# A nanobody against a bacterial KTSC domain-containing protein

The surface covered by this nanobody consisted mainly of two helical stretches of a bacterial KTSC domain-containing protein, the short turn between them, and part of a nearby strand. All the structures and effects that follow were computed rather than measured, and real binding may differ.

Target sequence: MRFEDVYFSKEDRYSIGLETDSGRYYISIPVSNGLVDYEEYYAIDTEQYKLFLGNKSAAIPFVEACRRHEHDDLLIQKPGTNRGTPV

Starting nanobody: QVQLVESGGGMVQPGGSLRLSCAASGFTFSKSFMSWVRRAPGKGPEWVSTITSERSTPYYADSVKGRFTISRDNAKNTLYLQMNSLKPEDTALYYCARIDVTRVNGDDYYHWGQGTQVTVSS

This is the structural model for those sequences.
Amino acid sequence: MRFEDVYFSKEDRYSIGLETDSGRYYISIPVSNGLVDYEEYYAIDTEQYKLFLGNKSAAIPFVEACRRHEHDDLLIQKPGTNRGTPV
Amino acid sequence: QVQLVESGGGMVQPGGSLRLSCAASGFTFSKSFMSWVRRAPGKGPEWVSTITSERSTPYYADSVKGRFTISRDNAKNTLYLQMNSLKPEDTALYYCARIDVTRVNGDDYYHWGQGTQVTVSS
């Protein structure tokens, strides 16, 4: 898997990009489990990708829902046994 | 020449409902992502809702989710906002806006209407 960010929001701590091996678009958020910091990648479709790049305000409710684990079905990489919390 | 003309605003008591309309012309409406943006007295613009073009998928700010419904009629080139359970904090000038989805600098609107006033007070 090769995750390549197109956009990074420092203020709201999320990224938007493309997983280049599969061609899947994503939003990612940083998480930490106290041992390592890593990204959780949530698959989004083409329409969401265009929307969230062109309308950052529309991305925020989605990102916050991801932080609440409300989009776990969209995770590109399943969480392990020591899942981090959003940072 | 692009035009966005909002209508349907007015005065209503808390708990009331209003339906806003936006008549669009001068561009391919059916291929455009469209938003409602509001400006309360003394405040900057606040995004309310966006509807996509291809699937007409609605997105909402958390403050209006469950109370407002965005919709579009591509045959009539018209954008709508059904506002239910209105609160005093919804008082604002409501703008119809066309989003520039080709630019990666967020919340860039190609075009704005002149707005329609919504006032929610006892």

Residues are numbered sequentially along each chain, without an antibody numbering scheme. At the start, the binder's CDR2 loop faced the target's acidic Asp45 and Glu47, while Phe33 of CDR1 lay against target Glu47, Lys50 and Leu51. CDR3 reached target Tyr7 and the stretch from Leu53 to Ser57. Each variant was built on the best design so far, which we will call the working design, and was compared with it.

## The helix face and the turn

The first variant combined F33W with G106E, and was predicted to bind far worse. The binder's Phe33 had rested on the target helix, while Gly106 in CDR3 had only grazed target Leu53, Gly54 and Lys56. With both side chains enlarged, the nanobody could no longer be placed reliably. Crowding at either site was plausible, but we cannot separate the two mutations.

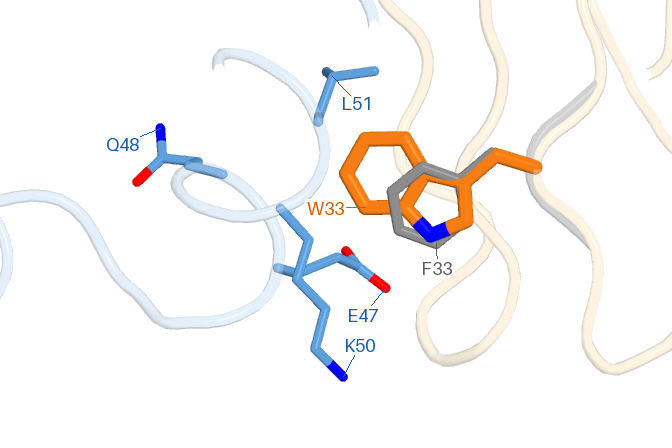
F33W overlaid on the earlier pose near target Glu47, Lys50 and Leu51, with the old side chain in gray, the new one in orange and target residues in blue. Each close-up shows one of several predicted models, with close polar atoms joined by dashes; only those that persist from model to model count as bonds in the text.

Next came G106N with D107Y, a pair strongly disfavored by the calculation. The binder's Asp107 had hydrogen-bonded to target Asn55 and Ser57, and to the backbone of Lys56 and Ser57. A compact carboxylate can accept several hydrogen bonds at once, which tyrosine would struggle to imitate. However, no dependable pose emerged, and losing the flexible glycine next door may also have mattered.

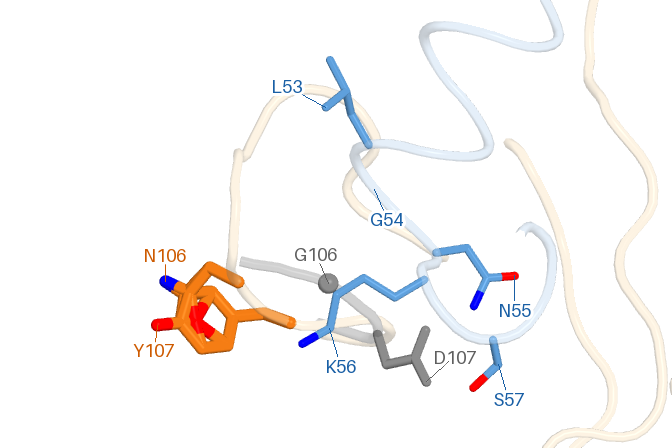
G106N and D107Y overlaid on the earlier pose, beside target residues Leu53 through Ser57.

I99L, in CDR3, was predicted to stabilize the complex. Both side chains packed against target Asn55, so the differences appeared elsewhere: binder Asp107 gained packing on Asn55, while target Glu47 lost a salt bridge to binder Arg55 and a hydrogen bond to binder Thr57. Leucine branches one carbon farther from the backbone than isoleucine, and that shape may have suited the turn better. Leu99 entered the working design.

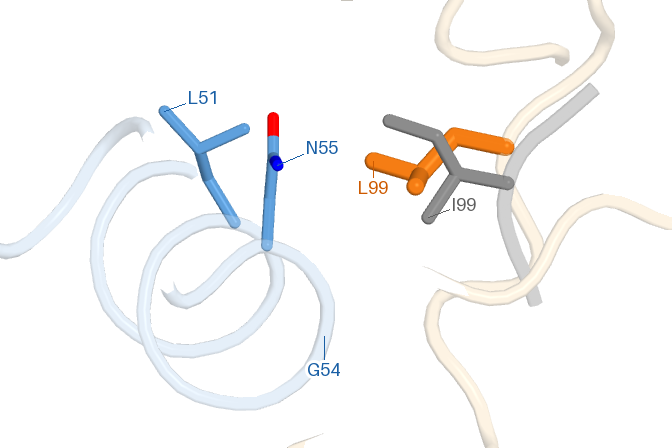
I99L with target Leu51, Gly54 and Asn55.

Pairing F33Y with Y59N was expected to hurt considerably. Both original binder rings had leaned on target Leu51, and Tyr59 of CDR2 had also touched target Phe52. The variant had no trustworthy placement. Adding a hydroxyl to one ring and replacing the other with a small amide may have spoiled the cover over this hydrophobic patch.

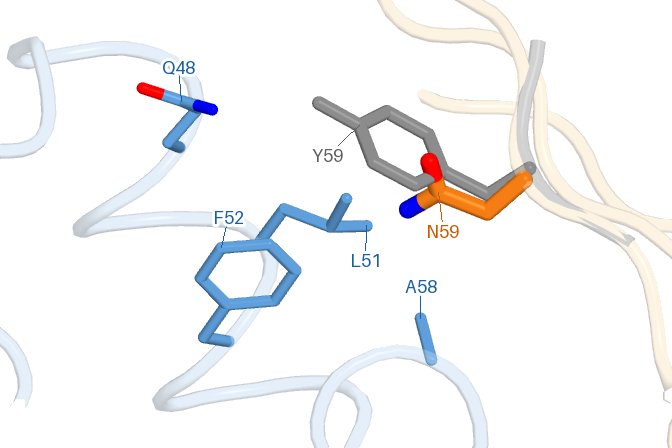
Y59N overlaid on the earlier pose, near target Gln48, Leu51, Phe52 and Ala58.

The CDR3 mutation V101F was predicted to destabilize the complex greatly. Like valine, phenylalanine packed against target Lys50, and some contacts even appeared elsewhere, including the salt bridge from binder Arg55 to target Glu47. But binder Thr50 lost its hydrogen bond to target Asn55. The larger ring may have shifted the binder's seating, although these contacts hardly explained so large a penalty.

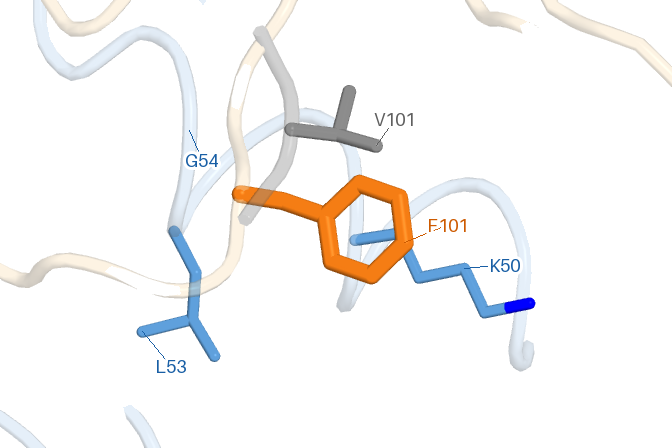
V101F beside target Lys50, Leu53 and Gly54.

## The margins of CDR2 and CDR3

With S53R in CDR2, the nanobody was predicted to bind much worse. Serine had made only glancing contact with target Glu47. You might expect arginine to welcome a neighboring acid, yet the calculation found no convincing arrangement of the two proteins. Perhaps the long side chain lacked room, whatever its charge.

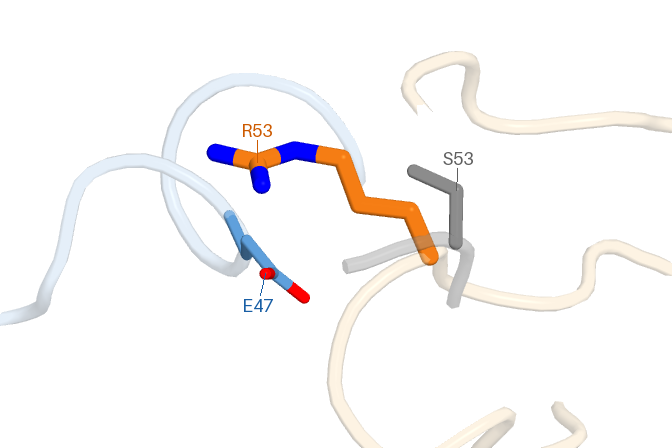
S53R next to target Glu47.

D100H, in CDR3, was heavily disfavored by the calculation. The aspartate had scarcely met target Gly54, and the histidine variant could not be positioned with confidence, so the contacts offered no explanation. One possibility is that Asp100 helped hold its own loop in shape.

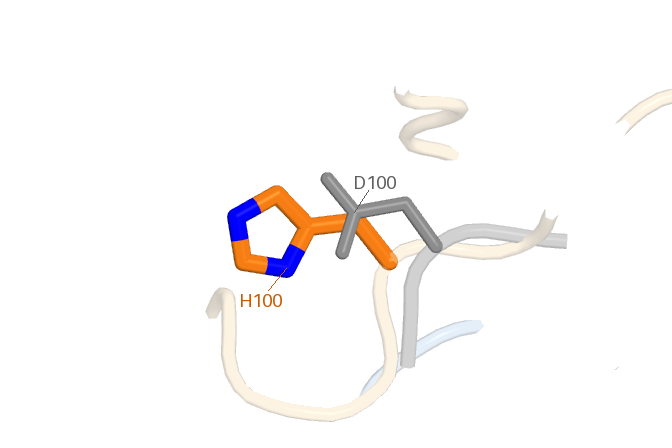
D100H, with no target residue close enough to be drawn.

Farther along CDR3, V104P was expected to help. Proline packed against target Tyr7, as valine had. Meanwhile, binder Asp107 gained a backbone-to-backbone hydrogen bond with target Gly54, and target Glu47 gained packing from binder Glu54 and a salt bridge from binder Arg55. Proline restricts the backbone while offering a nonpolar surface, which may have settled the loop against the target. The working design now carried Leu99 and Pro104.

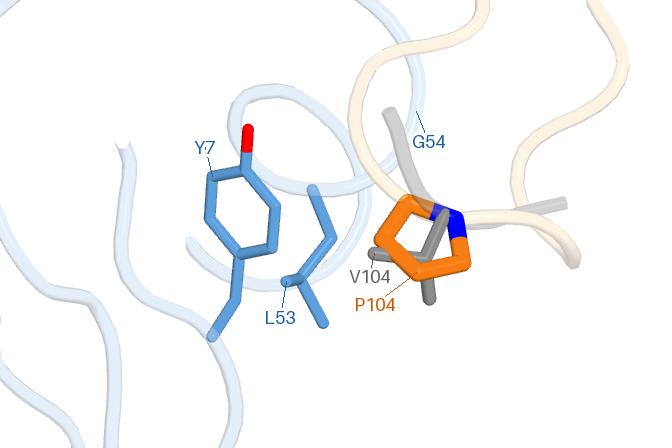
V104P with target Tyr7, Leu53 and Gly54.

The variant joining N105G and D108N was favored by the calculation. At binder position 105, glycine gave up asparagine's hydrogen bond and packing with target Tyr7, but kept the backbone bond to target Leu53. Position 108 only brushed target Gly54, before and after.

Around them, binder Gly106 gained a backbone bond to target Lys56, while Asp107 lost its own to Gly54. Binder Trp47 and Leu99 added packing on target Asn55 and Gly54, respectively. Either glycine's freedom or the removal of a charge could have let the loop resettle. Both mutations were carried forward.

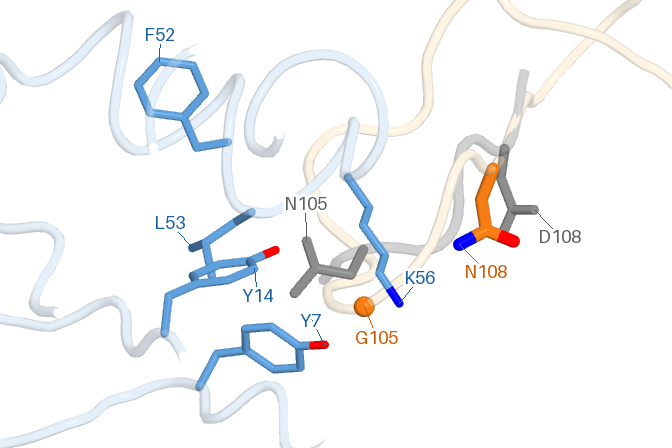
N105G and D108N with target Tyr7, Tyr14, Phe52, Leu53 and Lys56.

## The acidic patch

K31D together with R55K gave a variant predicted to bind better. Position 31, in CDR1, had no lasting contact with the target in either form. In CDR2, lysine preserved arginine's salt bridge to target Asp45, along with the packing and backbone hydrogen bond to Glu47, but dropped the salt bridge to Glu47. Binder Ser53 gained a backbone hydrogen bond to that same glutamate. The benefit could have come from local fit or from the altered overall charge, and the working design took on both mutations.

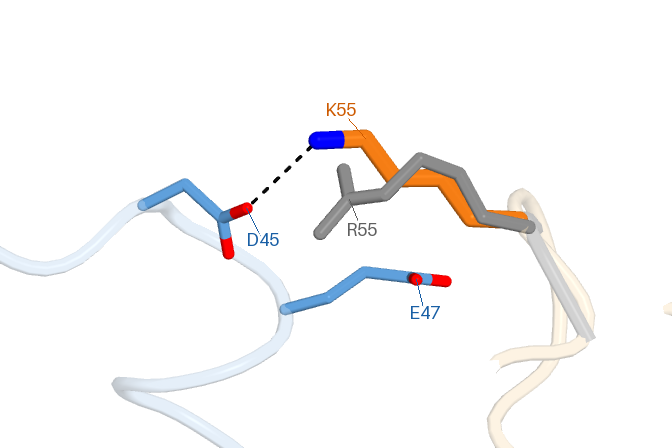
R55K facing target Asp45 and Glu47.

For T52N, also in CDR2, the prediction was a sharply destabilized complex. Threonine had both hydrogen-bonded to target Glu47 and packed against it. Asparagine can donate hydrogen bonds too, but it reaches farther and lacks the methyl group. No reliable pose remained, suggesting that this site depended on geometry as well as polarity.

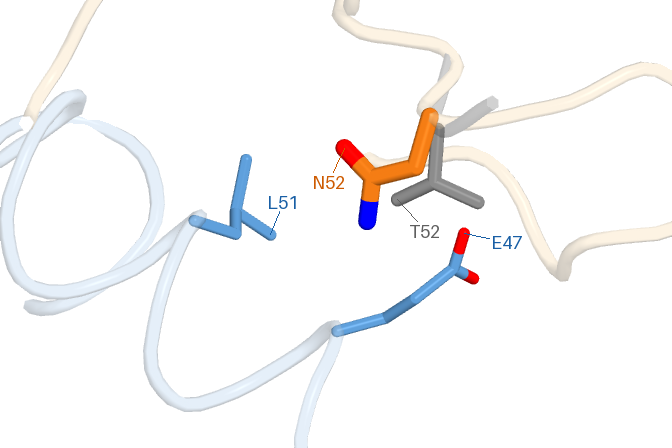
T52N overlaid on the earlier pose, near target Glu47 and Leu51.

## Along target Leu51, Gly54 and Asn55

F33Y combined with P104V was expected to hurt. Binder Tyr33 kept phenylalanine's contact with target Leu51 but lost those with Glu47 and Lys50, whereas Val104 touched target Tyr7 and Leu53 just as proline did. Binder Ser53 and Glu54 lost their backbone hydrogen bonds to target Glu47, although other polar contacts formed, including a salt bridge from Glu54 to target Lys50. The added hydroxyl may have disturbed CDR2, but undoing the favored proline could also account for the decline.

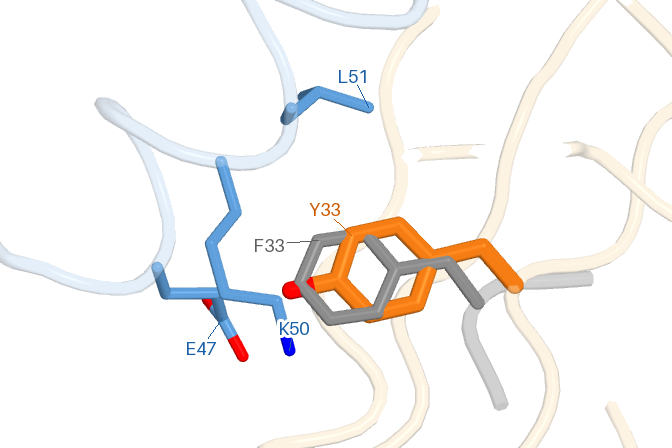
F33Y against target Glu47, Lys50 and Leu51.

Two CDR1 mutations, F33M and S35R, were together predicted to make binding far worse. Methionine removed the flat ring that had covered the target helix, and arginine put a long, charged side chain where serine had barely reached target Asn55. Either change might have disrupted the fit, and the resulting pose was too uncertain to interpret.

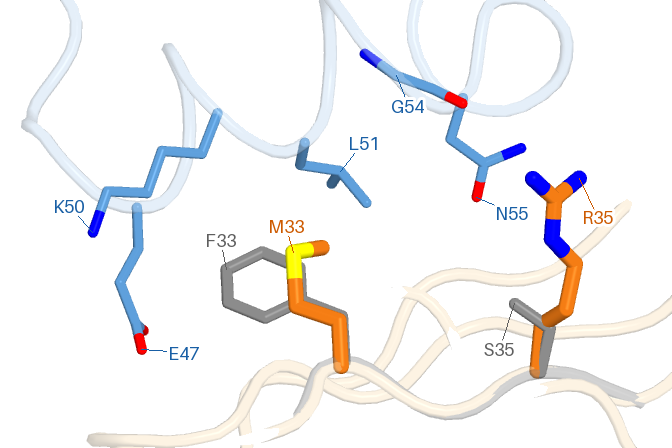
F33M and S35R overlaid on the earlier pose, with target Glu47, Lys50, Leu51, Gly54 and Asn55.

The reversal L99I was disfavored by the calculation. In the working design, leucine packed against both Gly54 and Asn55 of the target, while isoleucine reached only Asn55. Glycine leaves its backbone exposed, and leucine's shape seemed better able to cover it. The same preference had now appeared in two backgrounds, and Leu99 stayed.

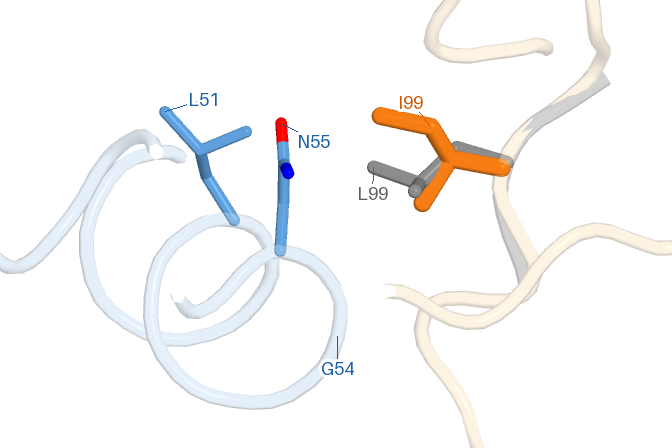
L99I beside target Leu51, Gly54 and Asn55.

## Around target Tyr7 and Leu53

P104M left predicted binding about the same. Methionine retained the contacts with target Tyr7 and Leu53 and added one with Val6, while binder Leu99 lost its packing on target Gly54. Extra nonpolar contact may have made up for proline's rigidity, so the ring did not appear essential. The working design kept Pro104.

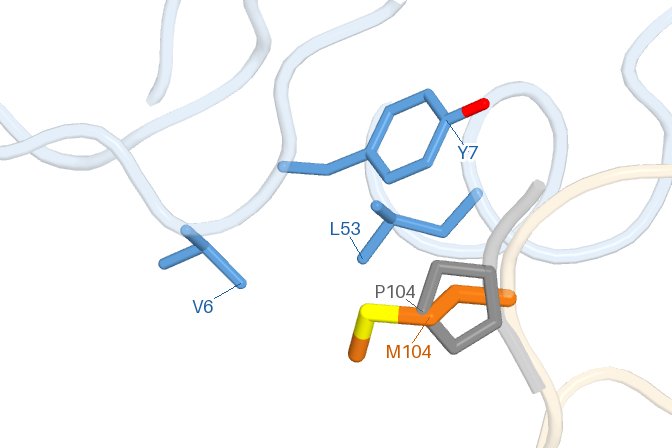
P104M with target Val6, Tyr7 and Leu53.

One position earlier in CDR3, R103V was expected neither to help nor to hurt appreciably. Arginine and valine each only skimmed target Leu53 and Gly54. Such different side chains giving similar results suggested that the interface asked little of this one, and Arg103 was retained.

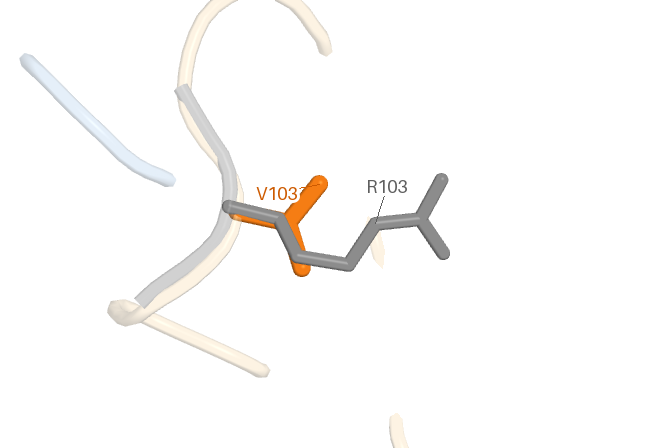
R103V, with no target residue near enough to be shown.

## What this surface wants from a binder

The best design overall carried K31D, R55K, I99L, V104P, N105G and D108N. Its interface was modelled with confidence, and it was predicted to bind far better than the starting nanobody.

Final sequence: QVQLVESGGGMVQPGGSLRLSCAASGFTFSDSFMSWVRRAPGKGPEWVSTITSEKSTPYYADSVKGRFTISRDNAKNTLYLQMNSLKPEDTALYYCARLDVTRPGGDNYYHWGQGTQVTVSS

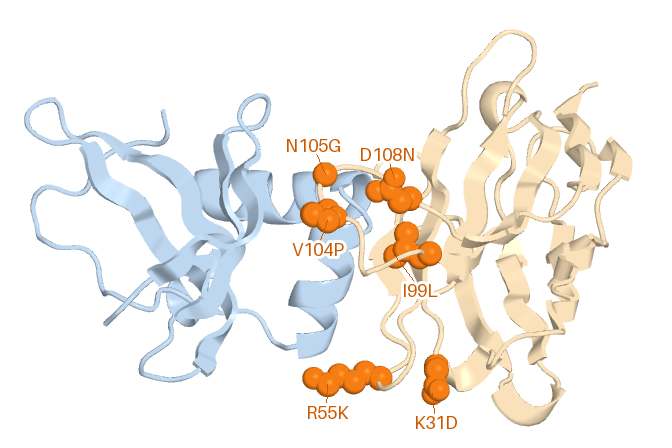
The whole final complex, with the target in pale blue, the binder in pale orange and the side chains that differ from the start as orange spheres.

Along the helix, the predictions favored aromatic cover for target Leu51 from binder Phe33 and Tyr59, with a compact Val101 against target Lys50. At the acidic patch, they favored small hydroxyl-bearing residues at binder positions 52 and 53, with the CDR2 backbone hydrogen-bonding to target Glu47 and a positive side chain at 55 meeting target Asp45.

At the turn, the preferred design surrounded target Asn55 with hydrogen bonds from binder Trp47, Thr50 and Asp107, and with packing from leucine at 99. Binder Gly105, Gly106 and Asn108 bonded backbone to backbone with target Leu53, Lys56 and Gly54, respectively. Proline or methionine at 104 supplied nonpolar contact with target Tyr7 and Leu53.

The predictions argued most clearly against T52N, S53R, D100H and V101F, each very costly alone, and less severely against isoleucine at 99. Replacing Phe33, Tyr59 or Asp107, or enlarging Ser35 or Gly106, also looked risky, though those changes were tested only in pairs. Overall, the calculation favored compact side chains that let the loops approach the target closely, even at several positions that hardly touched it.